# Minibinder substitutions against an Aerococcus YokE-like PH domain protein

The target is a YokE-like PH domain-containing protein from Aerococcus, and the sequence shown may be a single domain of it. The binding site combines an exposed β-strand, a neighboring stretch rich in leucine, and several charged side chains.

Target sequence: MNEALKIENINKFFDEIGKPVSTNFVYGYEDPKNSSFLLLGSLSVIDQKYYIAAFFENEIVLAPLTRTGKFQGNYISIPQNQIKDIRVKKGLIQYKVIIDIDNQKYILKCNKFIFNIPWQKENIQHLENNAWYIK

Starting minibinder, 76 residues: SRARRIADRISRLLREANRASRRGDDERVEAAFERARRAAVRLRRVTGNTAVIRLGNVGQPERVVSVTEEDEDEDD

Predicted complex (target, then binder):
């Protein structure tokens, strides 16, 4: 949890899966009061609560992290045409990305300021400037 | 619960694939990842989810997880 994610490691992971990123990703965690992303049926790491979420014009990619902030190699891709609704609630210190799929609601909480993750604030601003790629 | 047991199996299969990848055992990597895809379809079926998503892993082609396509193939 407290391990800072280095942008070089994030770039390497997304290059390796053929989905290069720049500033279109955030670090976030799931809301325990709502459906777990594990129940999407493709995020299979038990007790994973933290993710890198990358936003593209045609998909959202969720890559779960270990307790030390490292990728394990797996991810899911959610085509945007399969999402019934996506919206972002802005807070002073936290953004909530709310994704409705089927009859379930999934919430990713994205803190703006995170110790040892200086790129988070800039990436949130970039996503805001591009409407989080929501169509 | 059944959903939790399936999720646990997916987790074991993906960890097995990662261990096999470190050994260079490509056949076991592919087998474990395909089994993980099938388990993901089952998990979505058990939880009543029909949205089509994709399952990925570094070094593997993405696989489609679709309950509706699987059901069509199985029904006569």
């Amino acid at each position: 949890m407290n391990e800072a994610l280095k942008i070089e490691n994030i770039n390497k992971f997304f290059d390796e899966i053929g989905k290069p990123v720049s500033t279109n990703f955030v670090y976030g965690y799931e809301d325990p009061k709502n459906s777990s992303f594990l129940l999407l049926g493709s995020l299979s790491v038990i007790d994973q609560k933290y993710y890198i979420a990358a936003f593209f014009e045609n998909e959202i990619v969720l890559a779960p992290l270990t307790r030390t902030g490292k990728f394990q190699g797996n991810y899911i891709s959610i085509p945007q045409n399969q999402i019934k609704d996506i919206r972002v609630k802005k807070g002073l210190i936290q953004y909530k990305v709310i994704i409705d799929i089927d009859n379930q609601k999934y919430i990713l909480k994205c803190n703006k300021f995170i110790f040892n993750i200086p790129w988070q604030k800039e990436n949130i601003q970039h996503l805001e400037n591009n409407a989080w790629y929501i169509k | 619960s059944r959903a939790r047991r399936i999720a646990d199996r997916i987790s074991r299969l993906l960890r097995e694939a990662n261990r096999a990848s470190r050994r260079g055992d490509d056949e076991r990597v592919e087998a474990a990842f395909e089994r993980a895809r099938r388990a993901a379809v089952r998990l979505r079926r058990v939880t009543g989810n029909t949205a089509v998503i994709r399952l990925g892993n570094v070094g593997q082609p993405e696989r489609v997880v679709s309950v509706t396509e699987e059901d069509e193939d199985e029904d006569d």

In the starting complex, the binder's R54, G56 and V58 form backbone hydrogen bonds with target S77, Y75 and G73. The binder loop just before this strand meets target D102 and Q82, and two binder helices add further contacts.

All structures and binding outcomes here are computed, and none comes from an experiment. Each mutant is made from the parent, meaning the best design so far, and compared with it.

## 1. R54A/E62D

R54A/E62D is predicted to bind much worse. In the parent, strand residue R54 forms a salt bridge with target E59, while loop residue E62 pairs with target K19 and hydrogen-bonds to Y75. The mutant has no reliable docked position. Alanine removes one charge and aspartate shortens the reach of the other, so either could be responsible.

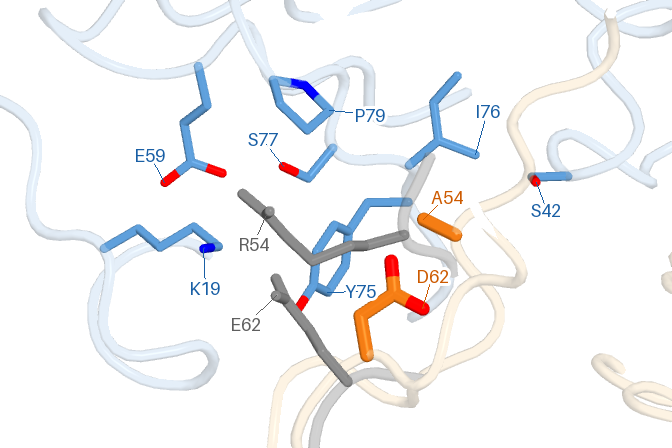
R54A/E62D on the parent's pose near target K19, E59 and Y75, with old side chains gray, new ones orange and target residues blue. Each close-up shows one of several predicted models, with close polar atoms joined by dashes; some don't hold up in repeat predictions, and the text doesn't count them.

## 2. I53S

Predicted affinity falls sharply with I53S. The parent's I53, in the strand, rests against target L40, whereas the mutant cannot be placed with confidence. Small, polar serine probably leaves this hydrophobic spot uncovered.

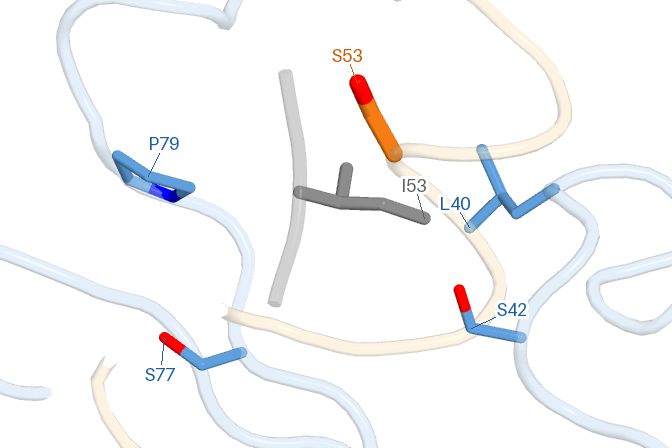
I53S on the parent's pose, with target L40, S42, S77 and P79.

## 3. I10L/S11E

I10L/S11E is predicted to bind better and becomes the parent. In the first helix, I10 only grazes target G41, but L10 sits against L39. S11 hydrogen-bonds to the backbone of target S44, while E11 just brushes L39.

The binder also shifts: L14 meets target L38, N18 lies against target Q72 and hydrogen-bonds to N74, and N57 loses its bond to the target N74 backbone. Better hydrophobic contact with the target's leucines plausibly explains the gain, though neither substitution can be credited alone.

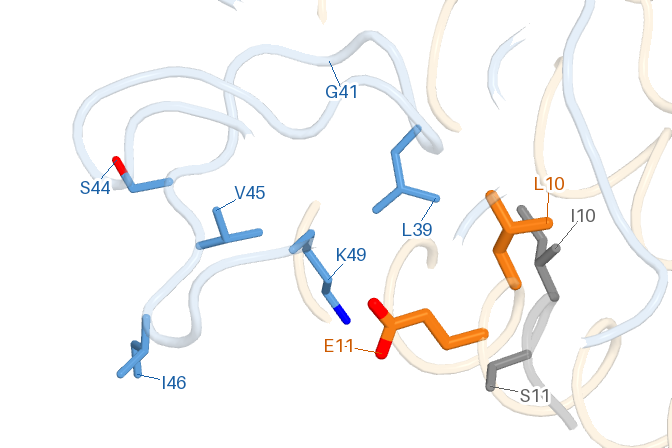
I10L/S11E with target L39, G41, S44 and K49.

## 4. N57K/E62I

The calculation strongly disfavors N57K/E62I. Strand residue N57 has only glancing contact with target G73, N74 and Y75 in the parent, while E62 engages K19 and Y75. No dependable complex emerges for the mutant. Isoleucine cannot supply the salt bridge or hydrogen bond of E62, which is a likely cost, although the lysine may contribute.

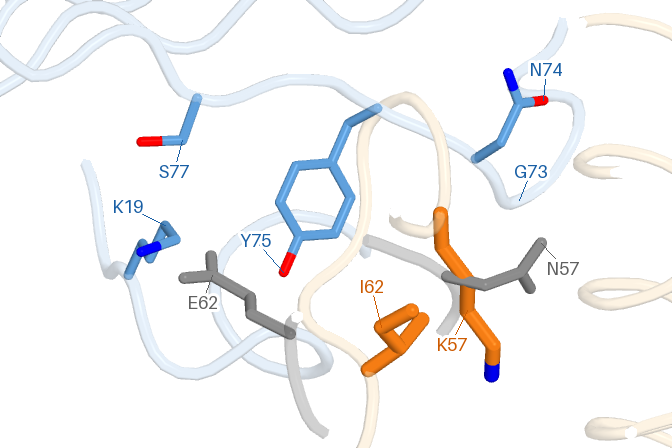
N57K/E62I on the parent's pose, with target K19, G73, N74 and Y75.

## 5. A51G/G56T

A51G/G56T is predicted to be very damaging. In the parent, A51 and G56 hydrogen-bond through their backbones to target D102 and Y75. The mutant docks differently, with G51 skimming target K109 and T56 skimming Y27, I114 and F115. A branched side chain may disturb the strand pairing, or the new glycine may loosen the loop.

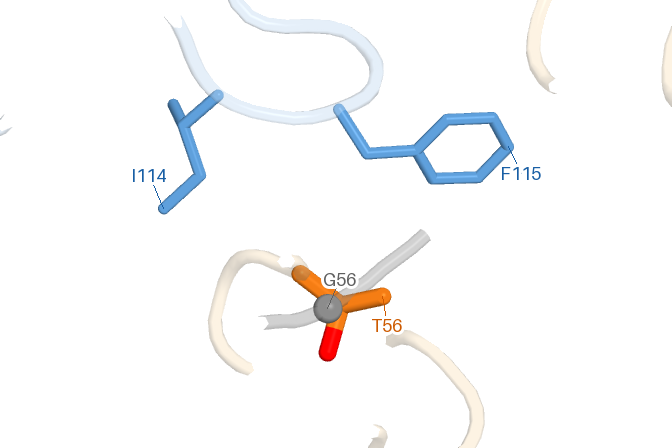
G56T near target I114 and F115, with the parent laid onto the mutant's pose.

## 6. L55Y/N57I

With L55Y/N57I, predicted affinity falls steeply. Both strand positions touch the target only lightly in the parent. Y55 now hydrogen-bonds to the backbones of target L40 and G41 and lies against G41 and I76. I57 contacts target N74, and I53 gains target I78. These added contacts do not explain the loss.

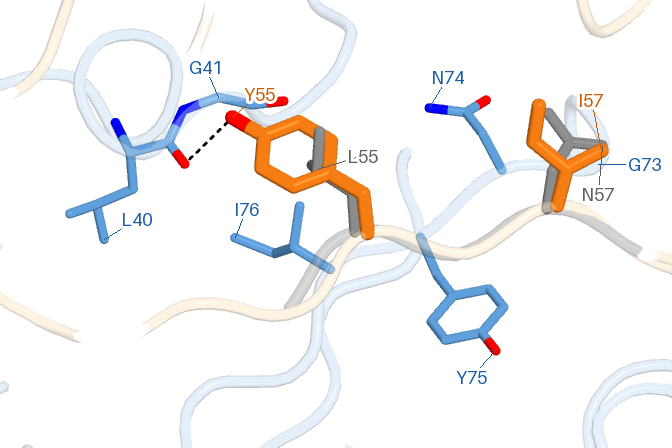
L55Y/N57I with target L40, G41, N74 and I76.

## 7. R54S/E62I

R54S/E62I is predicted to bind far worse. It removes the side chains that form salt bridges with target E59 and K19, and its placement is uncertain. As in mutant 1, these charge pairs appear to matter, but their contributions cannot be separated.

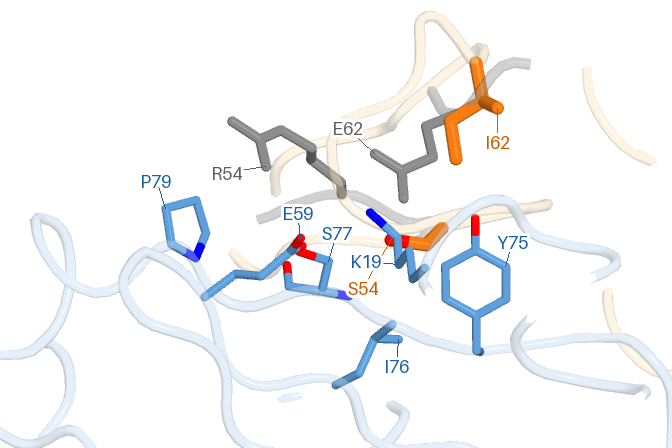
R54S/E62I on the parent's pose, with target K19, E59, Y75 and S77.

## 8. T50V/E62P

The pair T50V/E62P is predicted to be very harmful. Loop residue T50 hydrogen-bonds to target D102 through both backbone and side chain, and E62 holds target K19 and Y75. The mutant finds no convincing position. Valine lacks threonine's hydroxyl, and proline removes a charge while constraining the backbone, so both are plausible causes.

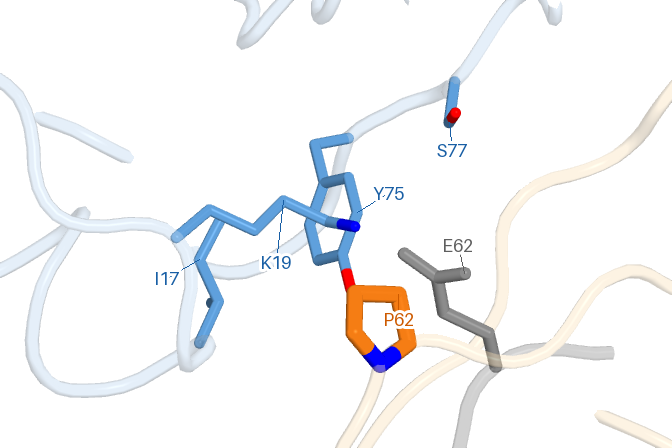
E62P on the parent's pose, with target I17, K19, Y75 and S77.

## 9. L14Y/G56R

L14Y/G56R is heavily disfavored by the calculation. The parent's L14, in the first helix, contacts target L38, and G56 pairs with target Y75. The mutant's contacts cannot be assigned reliably. Arginine may crowd the paired strands, and tyrosine may be too large for the helix contact.

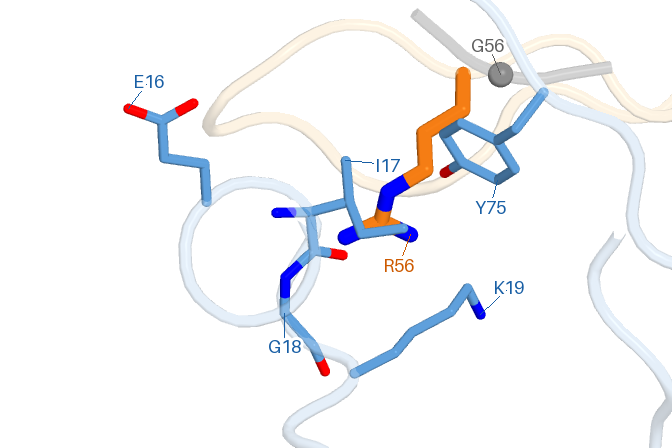
G56R on the parent's pose, with target E16, I17, K19 and Y75.

## 10. V58H

V58H alone causes a large fall in predicted affinity. V58, just past the strand, nestles among target F13, E16 and G73. With histidine, no trustworthy arrangement is found, suggesting that a larger, more polar ring fits this niche poorly.

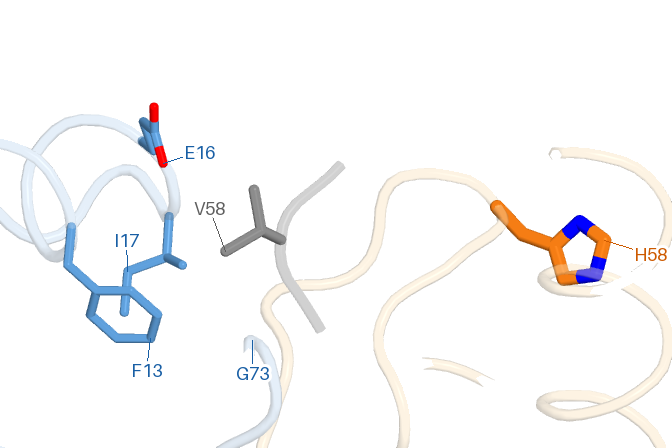
V58H on the parent's pose, with target F13, E16, I17 and G73.

## 11. E11D

E11D is predicted to be tolerated, with essentially no change, and the parent keeps E11. The glutamate only brushes target L39, and the shorter aspartate makes no consistent target contact. There is apparently little interaction to lose here in this parent.

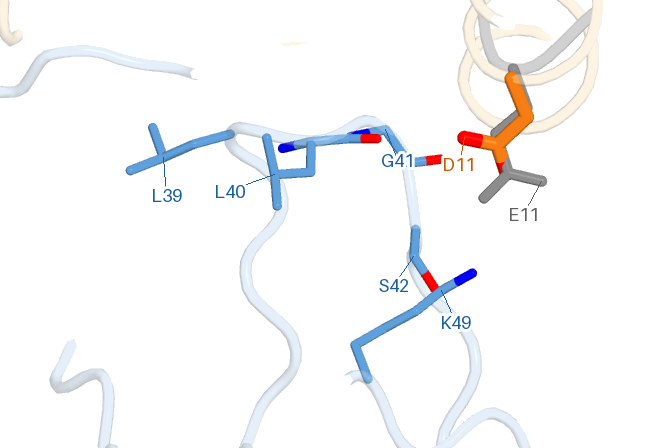
E11D with target L39, L40, G41, S42 and K49.

## 12. A3V/V58T

A3V/V58T is predicted to bind much worse. In the parent, A3 in the first helix just reaches target L43, and V58 occupies its niche by target F13. The mutant has no well-defined binding mode. Threonine resembles valine in shape but adds a hydroxyl, so a penalty for polarity would agree with V58H. A3V could also contribute.

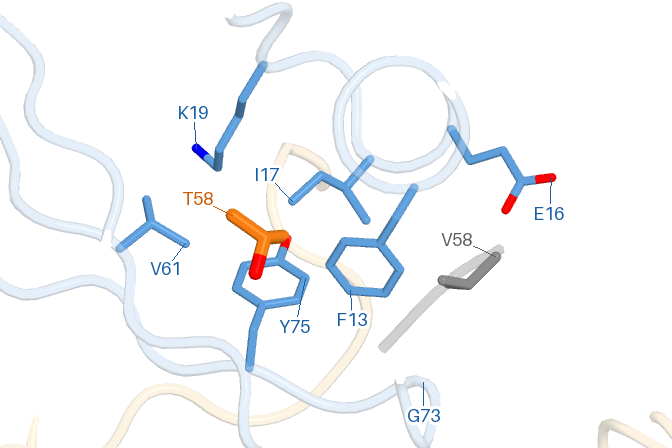
V58T on the parent's pose, with target F13, E16, I17 and G73.

## 13. R54H/G56M

R54H/G56M is predicted to be severely damaging. Both parent residues pair with the target strand, at S77 and Y75, and the mutant cannot be docked reliably. Histidine probably cannot maintain the salt bridge to target E59, while methionine adds bulk where glycine has none.

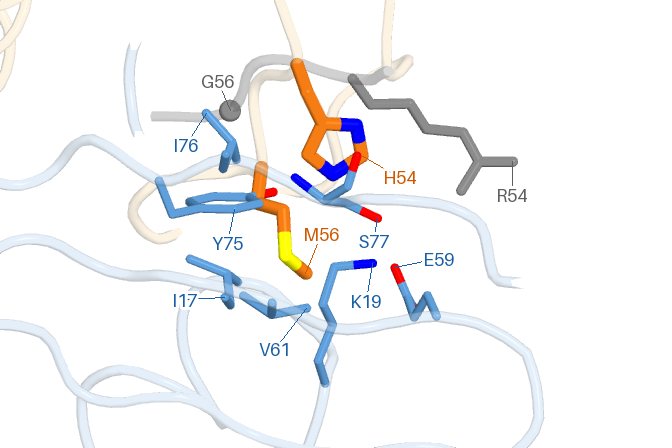
R54H/G56M on the parent's pose, with target I17, E59, Y75 and S77.

## 14. N57F

Predicted affinity rises with N57F, which joins I10L/S11E in the new parent. Where asparagine only skims the target strand, phenylalanine lies against G73 and N74. Its flat ring may suit the backbone surface that the target's glycine leaves exposed.

The first helix adjusts too: R4 hydrogen-bonds to the target S44 backbone, A7 meets target L39, and E11 forms a salt bridge with target K49. Meanwhile L14 leaves target L38, N18 loses its bond to target N74, and V58 loses target F13. The gain may reflect this rearrangement as well as the ring itself.

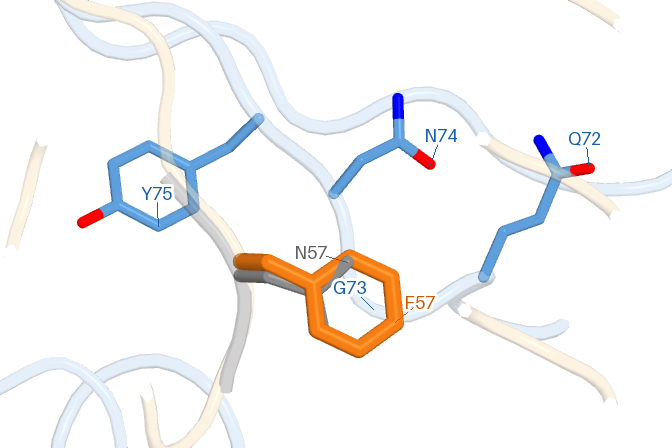
N57F with target Q72, G73, N74 and Y75.

## 15. N49E

The calculation strongly disfavors N49E. Loop residue N49 lies against target D102 in the parent, and the mutant's position is unresolved. Repulsion between glutamate and that aspartate is a reasonable explanation.

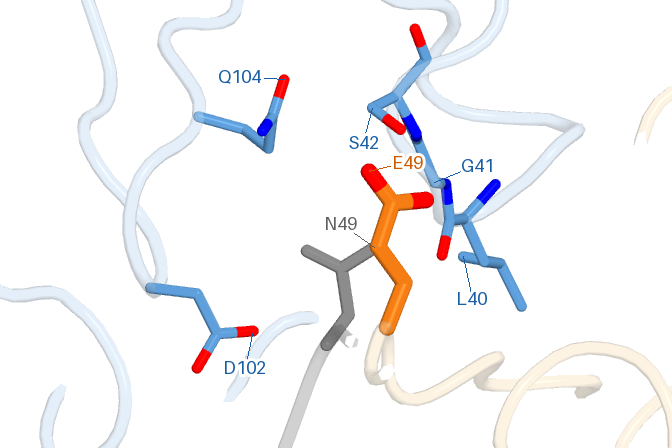
N49E on the parent's pose, with target L40, D102 and Q104.

## 16. N49L/V58N

N49L/V58N is predicted to be highly harmful. The parent's N49 contacts target D102, and V58 contacts target E16, I17 and G73. The mutant yields no credible complex. It sets a hydrophobic side chain beside a charge and a polar amide in a partly hydrophobic niche, and either mismatch could account for the result.

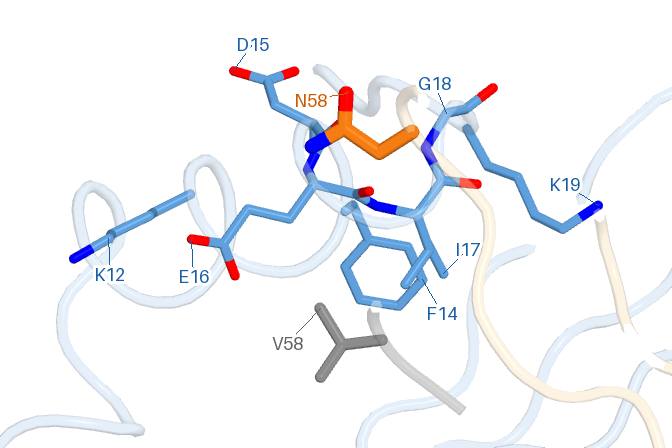
V58N on the parent's pose, with target E16, I17 and K19.

## The best design

The best design carries I10L/S11E/N57F. It is predicted to bind far better than the start, and its interface is modelled with confidence.

Final sequence: SRARRIADRLERLLREANRASRRGDDERVEAAFERARRAAVRLRRVTGNTAVIRLGFVGQPERVVSVTEEDEDEDD

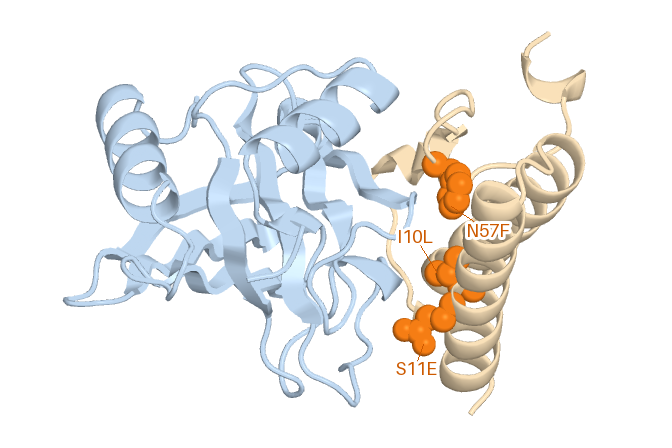
The final complex, with the target pale blue, the binder pale orange and the I10L/S11E/N57F side chains as orange spheres.

## What the target wants from a binder

The predictions favor backbone pairing of binder positions 54, 56 and 58 with target S77, Y75 and G73, supported by hydrophobic side chains. Single substitutions give the clearest evidence: isoleucine at 53 against target L40, phenylalanine at 57 over target G73 and N74, and compact valine at 58 beside target E16 and I17.

In the first helix, L10 and E11 are favored as a pair next to target L39. Aspartate at 11 is predicted to be harmless, though it is tested only before the salt bridge to target K49 appears. Near target D102, the favored binder side chains are neutral and polar, as in N49 and T50. R54 and E62 supply complementary charges for target E59 and K19.

The calculations argue against polar replacements at 53 or 58 and a negative charge at 49. They also disfavor changing T50, R54 or E62, or adding any of the tested side chains at G56, although that evidence comes only from double mutants. As L55Y/N57I shows, extra contacts alone do not ensure higher predicted affinity.